Scientist: The target is the copper chaperone CopZ from Lactobacillales: MNTVTYSVPDMSCAHCKARIESEVNKLTGIQNANVDVDDKRLTVSFDNNTLQEDSIVDAVNEAGYTAEKV

The starting antibody Fv, numbered sequentially along its heavy (HC) and light (LC) chains, is: VH: EVQLVQSGAEVKKPGESLKISCKGSGYTLTWDIIGWVRQMPGKGLEWMGDILLDNSITTYSEKFKVQVTISADKSISTAYLQWSSLKASDTAMYYCARYDDTPEDPHSKGFAYWGQGTLVTVSS VL: DIVMTQTPLSLSVTPGQPASISCRSSQSLLNSHGNNQLHWYLQKPGQSPQLLIYKASTRASGVPDRFSGSGSGTDFTLKISRVEAEDVGVYYCSQDFDSSITFGQGTKVEIK

Predicted structure:
Amino acid sequence: MNTVTYSVPDMSCAHCKARIESEVNKLTGIQNANVDVDDKRLTVSFDNNTLQEDSIVDAVNEAGYTAEKV
Amino acid sequence: EVQLVQSGAEVKKPGESLKISCKGSGYTLTWDIIGWVRQMPGKGLEWMGDILLDNSITTYSEKFKVQVTISADKSISTAYLQWSSLKASDTAMYYCARYDDTPEDPHSKGFAYWGQGTLVTVSS
Amino acid sequence: DIVMTQTPLSLSVTPGQPASISCRSSQSLLNSHGNNQLHWYLQKPGQSPQLLIYKASTRASGVPDRFSGSGSGTDFTLKISRVEAEDVGVYYCSQDFDSSITFGQGTKVEIK
Repeated sequence: MNTVTYSVPDMSCAHCKARIESEVNKLTGIQNANVDVDDKRLTVSFDNNTLQEDSIVDAVNEAGYTAEKV
Repeated sequence: EVQLVQSGAEVKKPGESLKISCKGSGYTLTWDIIGWVRQMPGKGLEWMGDILLDNSITTYSEKFKVQVTISADKSISTAYLQWSSLKASDTAMYYCARYDDTPEDPHSKGFAYWGQGTLVTVSS
Repeated sequence: DIVMTQTPLSLSVTPGQPASISCRSSQSLLNSHGNNQLHWYLQKPGQSPQLLIYKASTRASGVPDRFSGSGSGTDFTLKISRVEAEDVGVYYCSQDFDSSITFGQGTKVEIK
């Protein structure tokens, strides 16, 4: 079980949280995904035996945003 | 054509529970985010919170997050606003509204579509 | 919360004359993509609000071109080039820049 924080610098509005969390939560192995809109950050807890970080970055890209590991 | 149809007007007493609805139609609902906006008599607009219908992810205004519950039933394209115990100060018009954005252009363009409003009157 | 301040709060306009409404935010609404997360709504008497302008300057679908928006950062303006009777109502600016959406107090526009 790993917890990783990503910077999402192109997050710009209040409803972006719902979109990012929706795409990330579709991934198998996610335990928790939380977006802080004001800080422009995504914190993800996941099973690192099931899910790789590249998949999380790809899910954020599917939501229309860019994720950078902090 | 996009339509948001809200449930009818309500007259309630303090302490009663209430659940009002907002049903969407006329569009593909994959990215349907429904917001709730309160307008007290003679006052301006106040955002209460949003819900993504697909998975019920919600965001609440700090003012309202302990006062109301926002929920959805995506199988019938419906969002709900609910009080467990109404107060006289909850007397207001309540609107639902929808963003007009897509995965290709996910940044907000404001509330493009609005329901007709649900008048809630709470009096003893 | 970001405070949105509208001026004037009330405006009486002769038909066919221009009108201008100011909206000021307590912090910049300009995002990292160069968009201002500022929107304008009109609520006509007895009706639901309707979107007029989004992202400070883009007219929503079906909105007449006599409506225009301008400004950036903290200072925004809505202009009606020639006010018509159907333009009466309350105009609101709104921001969705941060995690909490807020509205200005509203500007009531009347025909005199």

Colleague: All structures and binding effects here come from computed models of the complex, not from measurements.

Scientist: What does HC Asn55Tyr/Thr58Ile/Pro103Trp with LC Ser32Phe do?

Colleague: HC Asn55 hydrogen-bonds to target Ser22, and LC Ser32 to the backbone of target Pro9; the other two lack steady contacts. Predicted affinity is higher, making this mutant the template for further mutations. HC Tyr55 lies against target Ser22 and Asn25, and LC Phe32 against target Pro9 and Asp10. HC Ile58 grazes target Lys17, and HC Trp103 makes a backbone hydrogen bond to target Arg19. Broader aromatic packing may help, though no mutation is isolated.

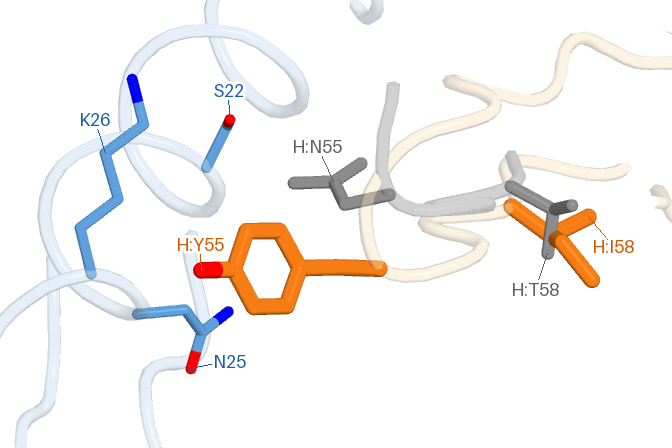
HC Asn55Tyr/Thr58Ile near target Ser22, Asn25 and Lys26, with old side chains gray, new ones orange and target residues blue. In every panel, a dashed line is a polar contact in that particular model; a bond that most other predictions lack is treated as absent in the text.

Scientist: And HC Trp31Tyr/Tyr55Gly/Glu104Tyr with LC Gln37Leu?

Colleague: HC Trp31 covers target Arg19, Glu23 and Ala63, HC Tyr55 covers Ser22 and Asn25, and HC Glu104 has no steady partner. LC Gln37 hydrogen-bonds to target Ser12. Predicted affinity is far lower, and the complex cannot be placed reliably. Glycine may contribute by removing a ring and loosening CDR-H2.

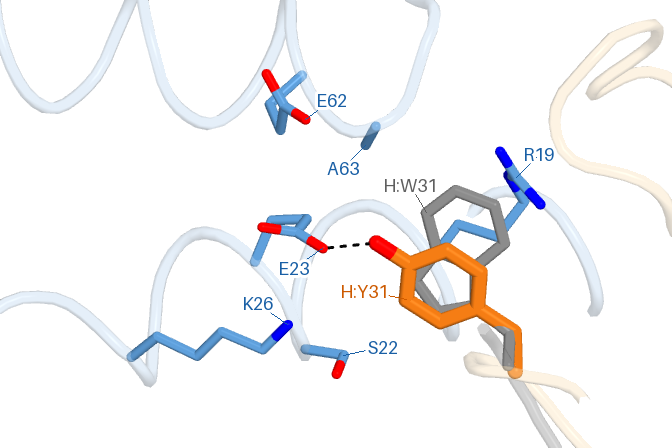
HC Trp31Tyr beside target Arg19, Glu23 and Ala63.

Scientist: What about LC Phe32Asn/Ser99Gly?

Colleague: LC Phe32 rests on target Pro9 and Asp10, while LC Ser99 touches target Val37 and hydrogen-bonds to Asp38. This mutant has much lower predicted affinity. No dependable arrangement emerges, but losing both ring and hydroxyl plausibly loosens the light chain's hold.

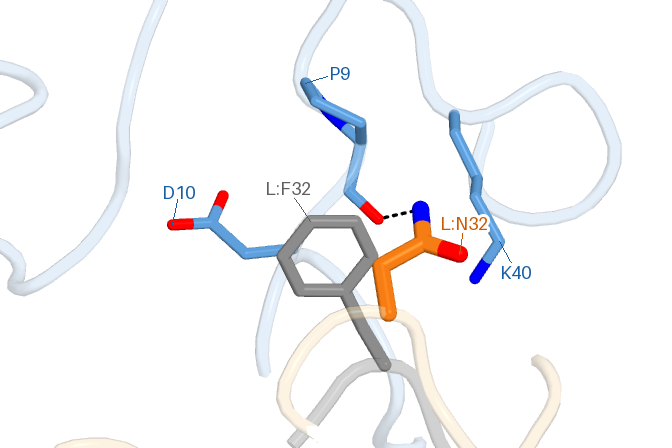
LC Phe32Asn near target Pro9, Asp10 and Lys40.

Scientist: How does HC Trp103Pro/Asp105Ala with LC Asn31Arg/Asp96Asn fare?

Colleague: Both HC residues make backbone hydrogen bonds to target Arg19. Both LC residues brush target Ser12, with LC Asp96 also reaching Cys13. Predicted affinity falls far lower, leaving no trustworthy contacts. Removing two acids and adding arginine might disturb the loops' charge balance.

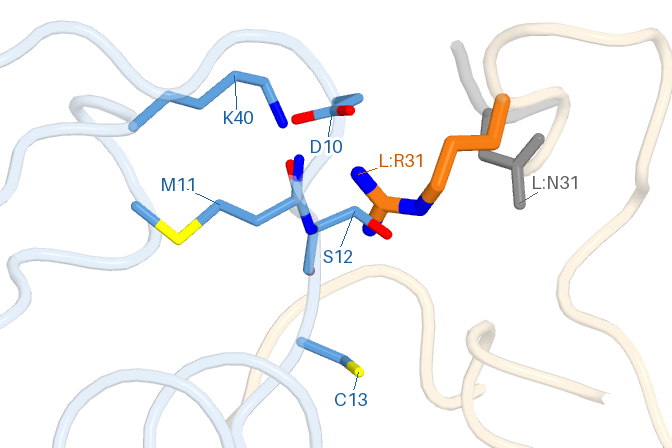
LC Asn31Arg, laid onto the template's pose, near target Asp10, Ser12 and Cys13.

Scientist: What happens with HC Asp101Gln/Ser108His?

Colleague: Both lie against target His15, and HC Asp101 also hydrogen-bonds to it and forms a salt bridge with target Arg19. Predicted affinity is much lower, with the binding geometry unresolved. Neutral glutamine cannot keep the salt bridge, and the new histidine may crowd target His15.

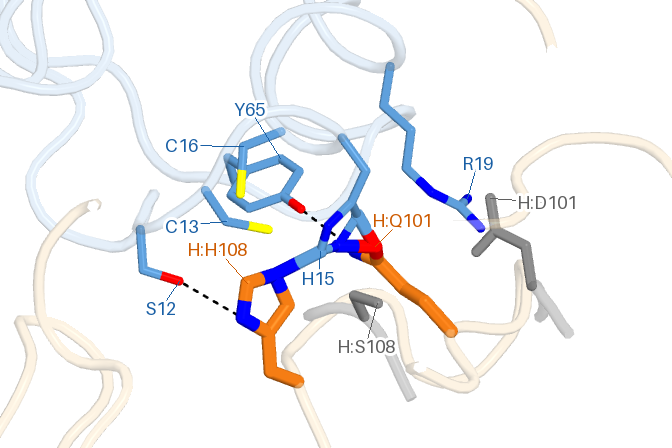
HC Asp101Gln/Ser108His around target Cys13, His15 and Arg19.

Scientist: And HC Asp50Gly/Thr59Ser/Ser108Gly with LC Phe32Tyr?

Colleague: HC Thr59 meets target Ala14, which HC Asp50 only grazes. HC Ser108 touches target His15, and LC Phe32 covers Pro9 and Asp10. The result is far lower predicted affinity, without a reliable structure. Trimming three side chains may remove support at the start of the target helix.

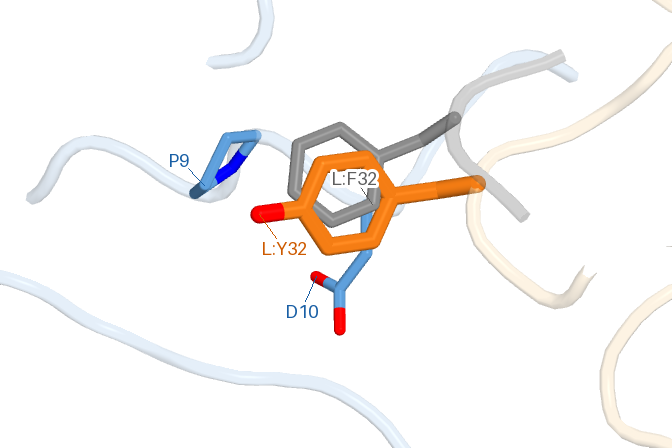
LC Phe32Tyr beside target Pro9 and Asp10.

Scientist: What does HC Trp31Tyr/His107Asp give?

Colleague: HC Trp31 sits on target Arg19, Glu23 and Ala63, and HC His107 hydrogen-bonds to the backbone of target Asp10. Predicted affinity is higher, and this becomes the template. HC Tyr31 packs against target Arg19 and Ser22 and hydrogen-bonds to Glu23, while HC Asp107 bonds to target Ser12. A ring with a hydroxyl seems to suit this charged helix face, so the earlier loss involving HC Trp31Tyr probably reflects its companion mutations.

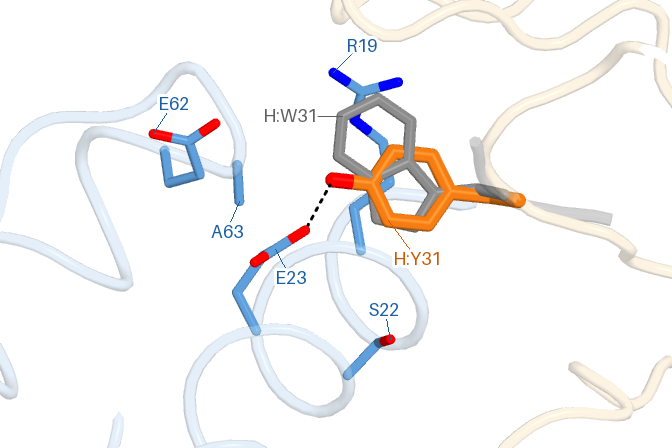
HC Trp31Tyr near target Arg19, Ser22 and Glu23.

Scientist: How about HC Tyr55Phe/Asp101Glu/Ser108Thr with LC Asn31His?

Colleague: HC Tyr55 covers target Ser22 and Asn25. HC Asp101 and Ser108 hold target His15, the aspartate also pairing with Arg19, and LC Asn31 bonds to the backbone of target Ser12. Predicted affinity comes out lower. HC Phe55 adds target Lys26 and LC His31 still bonds to Ser12, but HC Glu101 and Thr108 lose the hydrogen bonds to target His15, and the salt bridge disappears. This polar cluster may fit larger residues poorly.

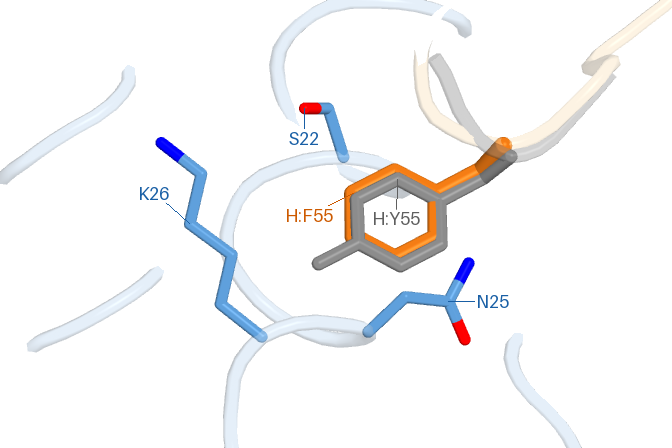
HC Tyr55Phe beside target Ser22, Asn25 and Lys26.

Scientist: And HC Trp103Pro with LC Asp96Glu?

Colleague: Both make backbone hydrogen bonds, HC Trp103 to target Arg19 and LC Asp96 to target Ala14. With higher predicted affinity, this mutant becomes the template. HC Pro103 keeps its bond, and HC Asp105 gains one to the same arginine. LC Glu96 merely brushes target Cys13 and His15. Proline may steady CDR-H3, and the tryptophan ring appears dispensable.

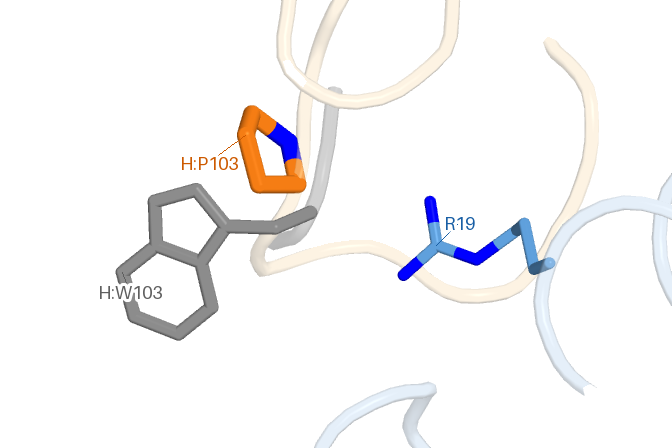
HC Trp103Pro next to target Arg19.

Scientist: What comes of HC Tyr55Glu/Ser108Ala?

Colleague: HC Tyr55 spans target Ser22 and Asn25, and HC Ser108 meets target His15. Predicted affinity is lower. Alanine keeps its contact, but glutamate loses target Asn25 and may be repelled by nearby Glu21.

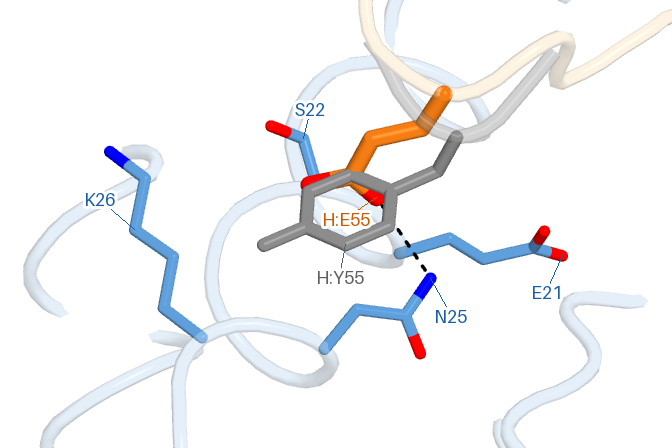
HC Tyr55Glu near target Glu21, Ser22 and Asn25.

Scientist: And HC Asp107Glu/Ser108Lys?

Colleague: In this template HC Asp107 only skims target His15, while HC Ser108 sits against it. Affinity is predicted to be far lower. No convincing complex forms in the model, perhaps because lysine is too long for this space.

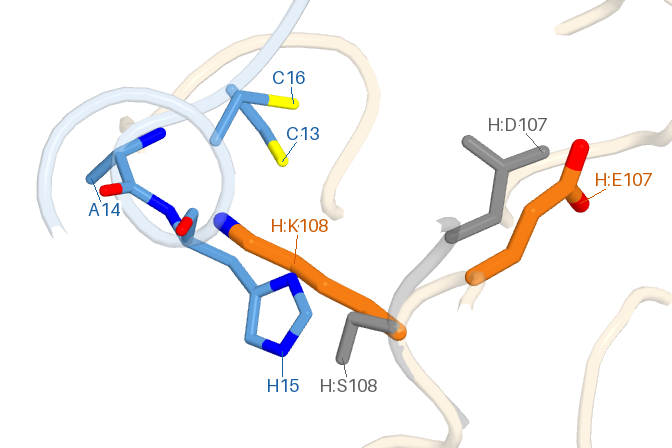
HC Asp107Glu/Ser108Lys, laid onto the template's pose, near target Cys13, His15 and Cys16.

Scientist: What about HC Tyr31Gln with LC Asn31Leu?

Colleague: HC Tyr31 lies across target Arg19, Ser22 and Glu23, hydrogen-bonding to the last, and LC Asn31 grazes target Ser12. Much lower predicted affinity follows, with the placement uncertain. Losing the ring is the likelier cause, given its broader contact.

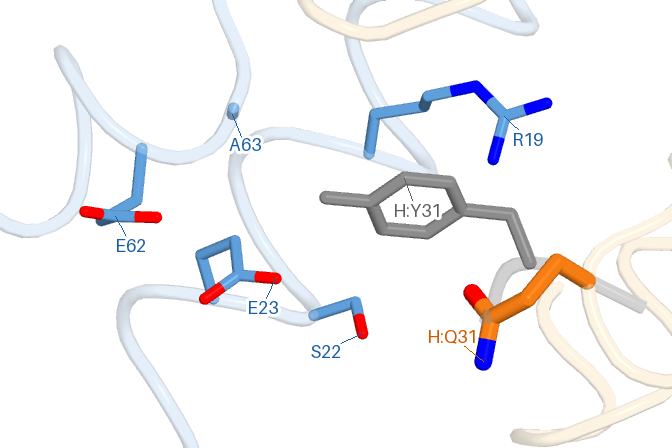
HC Tyr31Gln beside target Arg19, Ser22 and Glu23.

Scientist: How does HC Tyr99Thr/Pro106Trp compare?

Colleague: HC Tyr99 leans on target His15. HC Pro106 rests on target Gly64 and Tyr65, with a backbone hydrogen bond to the latter. Predicted affinity is lower than the template's. HC Thr99 hardly reaches target His15, and HC Trp106 keeps the bond but stops packing against target Tyr65. Either loss could matter.

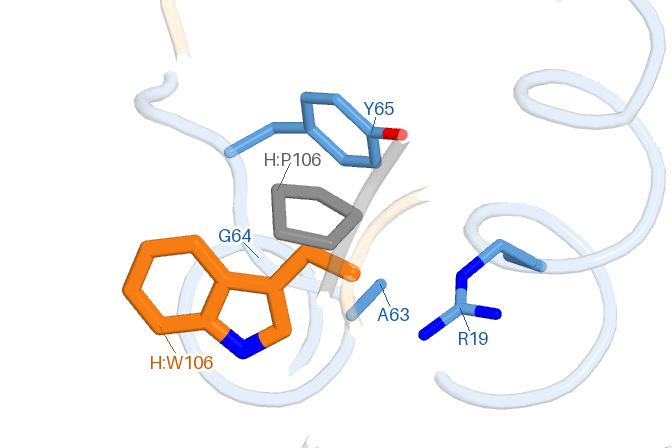
HC Pro106Trp near target Arg19, Gly64 and Tyr65.

Scientist: And HC Tyr55Leu/Ser108Val?

Colleague: The tyrosine again covers target Ser22 and Asn25, and the serine target His15. This pair gives lower predicted affinity. Valine retains its contact, while leucine misses target Asn25, suggesting that hydrophobicity cannot replace a ring's reach.

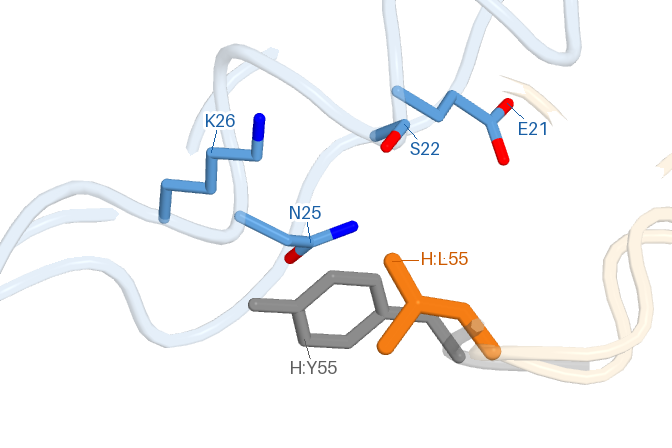
HC Tyr55Leu beside target Ser22, Asn25 and Lys26.

Scientist: What does HC Pro103Leu with LC Ser99Asn do?

Colleague: HC Pro103 has a backbone hydrogen bond to target Arg19, and LC Ser99 touches target Val37 and bonds to Asp38. Predicted affinity ends up lower. LC Asn99 keeps only target Val37, and both HC Leu103 and Asp105 lose their bonds to target Arg19, possibly because CDR-H3 shifts.

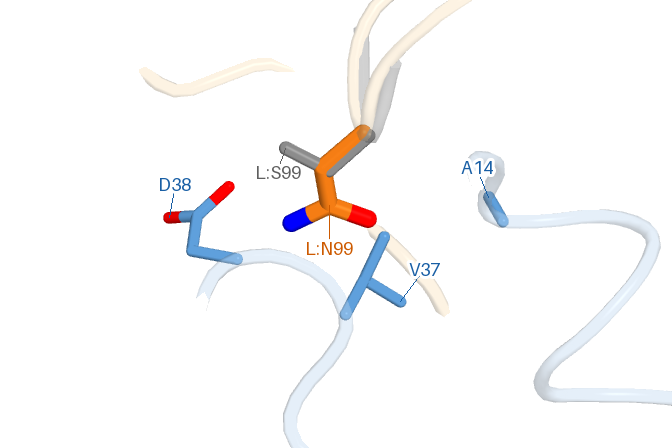
LC Ser99Asn near target Ala14, Val37 and Asp38.

Scientist: How about HC Tyr55Asn with LC Phe32Ser?

Colleague: The HC ring covers target Ser22 and Asn25, the LC ring target Pro9 and Asp10. Restoring the starting residues makes predicted affinity lower. HC Asn55 hydrogen-bonds to target Ser22, while LC Ser32 scarcely meets its partners. At least one ring apparently offers more than the small polar residue replacing it.

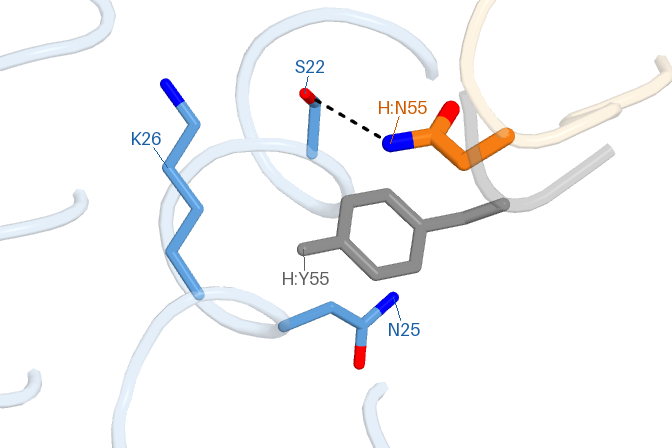
HC Tyr55Asn beside target Ser22, Asn25 and Lys26.

Scientist: And HC Asp50Phe/Ile57Trp with LC His33Phe/Ser99Arg?

Colleague: HC Asp50 grazes target Ala14, and HC Ile57 nestles among target Lys17, Ala18, Glu21 and Ser22. LC His33 meets target Asp10, and LC Ser99 target Val37 and Asp38. Predicted affinity is lower. HC Phe50 packs against target Ala14, His15 and Ala18, LC Phe33 adds target Tyr65, and LC Arg99 forms a salt bridge with target Asp38. Those gains don't explain the result, but HC Trp57 contacts only target Glu21 and Asn25, perhaps fitting the helix less well.

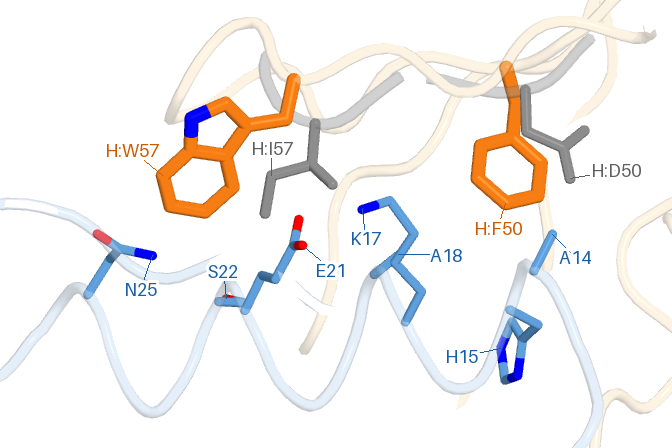
HC Asp50Phe/Ile57Trp along target Ala14, Ala18, Glu21 and Asn25.

Scientist: Which design comes out best overall?

Colleague: The template carrying HC Trp31Tyr/Asn55Tyr/Thr58Ile/His107Asp and LC Ser32Phe/Asp96Glu. Its predicted affinity is far higher than the start's, with moderate confidence in the interface. Its sequence is: VH: EVQLVQSGAEVKKPGESLKISCKGSGYTLTYDIIGWVRQMPGKGLEWMGDILLDYSIITYSEKFKVQVTISADKSISTAYLQWSSLKASDTAMYYCARYDDTPEDPDSKGFAYWGQGTLVTVSS VL: DIVMTQTPLSLSVTPGQPASISCRSSQSLLNFHGNNQLHWYLQKPGQSPQLLIYKASTRASGVPDRFSGSGSGTDFTLKISRVEAEDVGVYYCSQEFDSSITFGQGTKVEIK

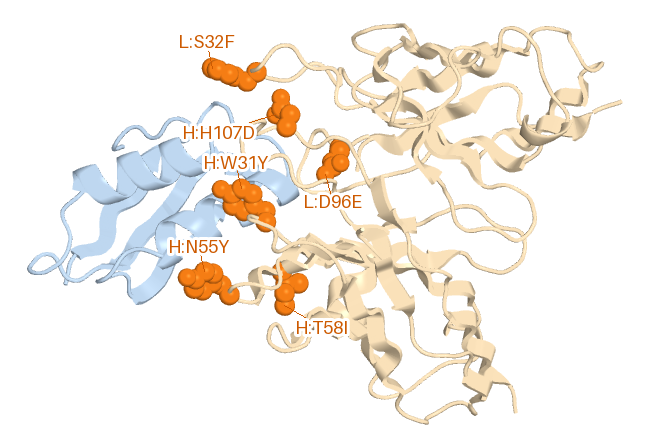
The final complex, with the target pale blue, the binder pale orange and side chains differing from the start as orange spheres.

Scientist: What does this target want from a binder?

Colleague: The predictions favor tyrosines at HC 31 and 55, lying along the target helix from Arg19 to Asn25, with aliphatic HC Ile33, Leu52 and Ile57 around target Ala18. Near target His15 they favor aromatic HC Tyr99 and small HC Ser108, in a loop whose backbone can bond to target Arg19 while HC Pro106 meets target Tyr65. LC Phe32 suits target Pro9 and Asp10, and LC Ser99 offers target Asp38 a hydroxyl.

They disfavor stripping those rings, crowding target His15, or replacing HC Ser108 or LC Ser99. Since every mutant combines mutations, these preferences remain inferences about individual positions.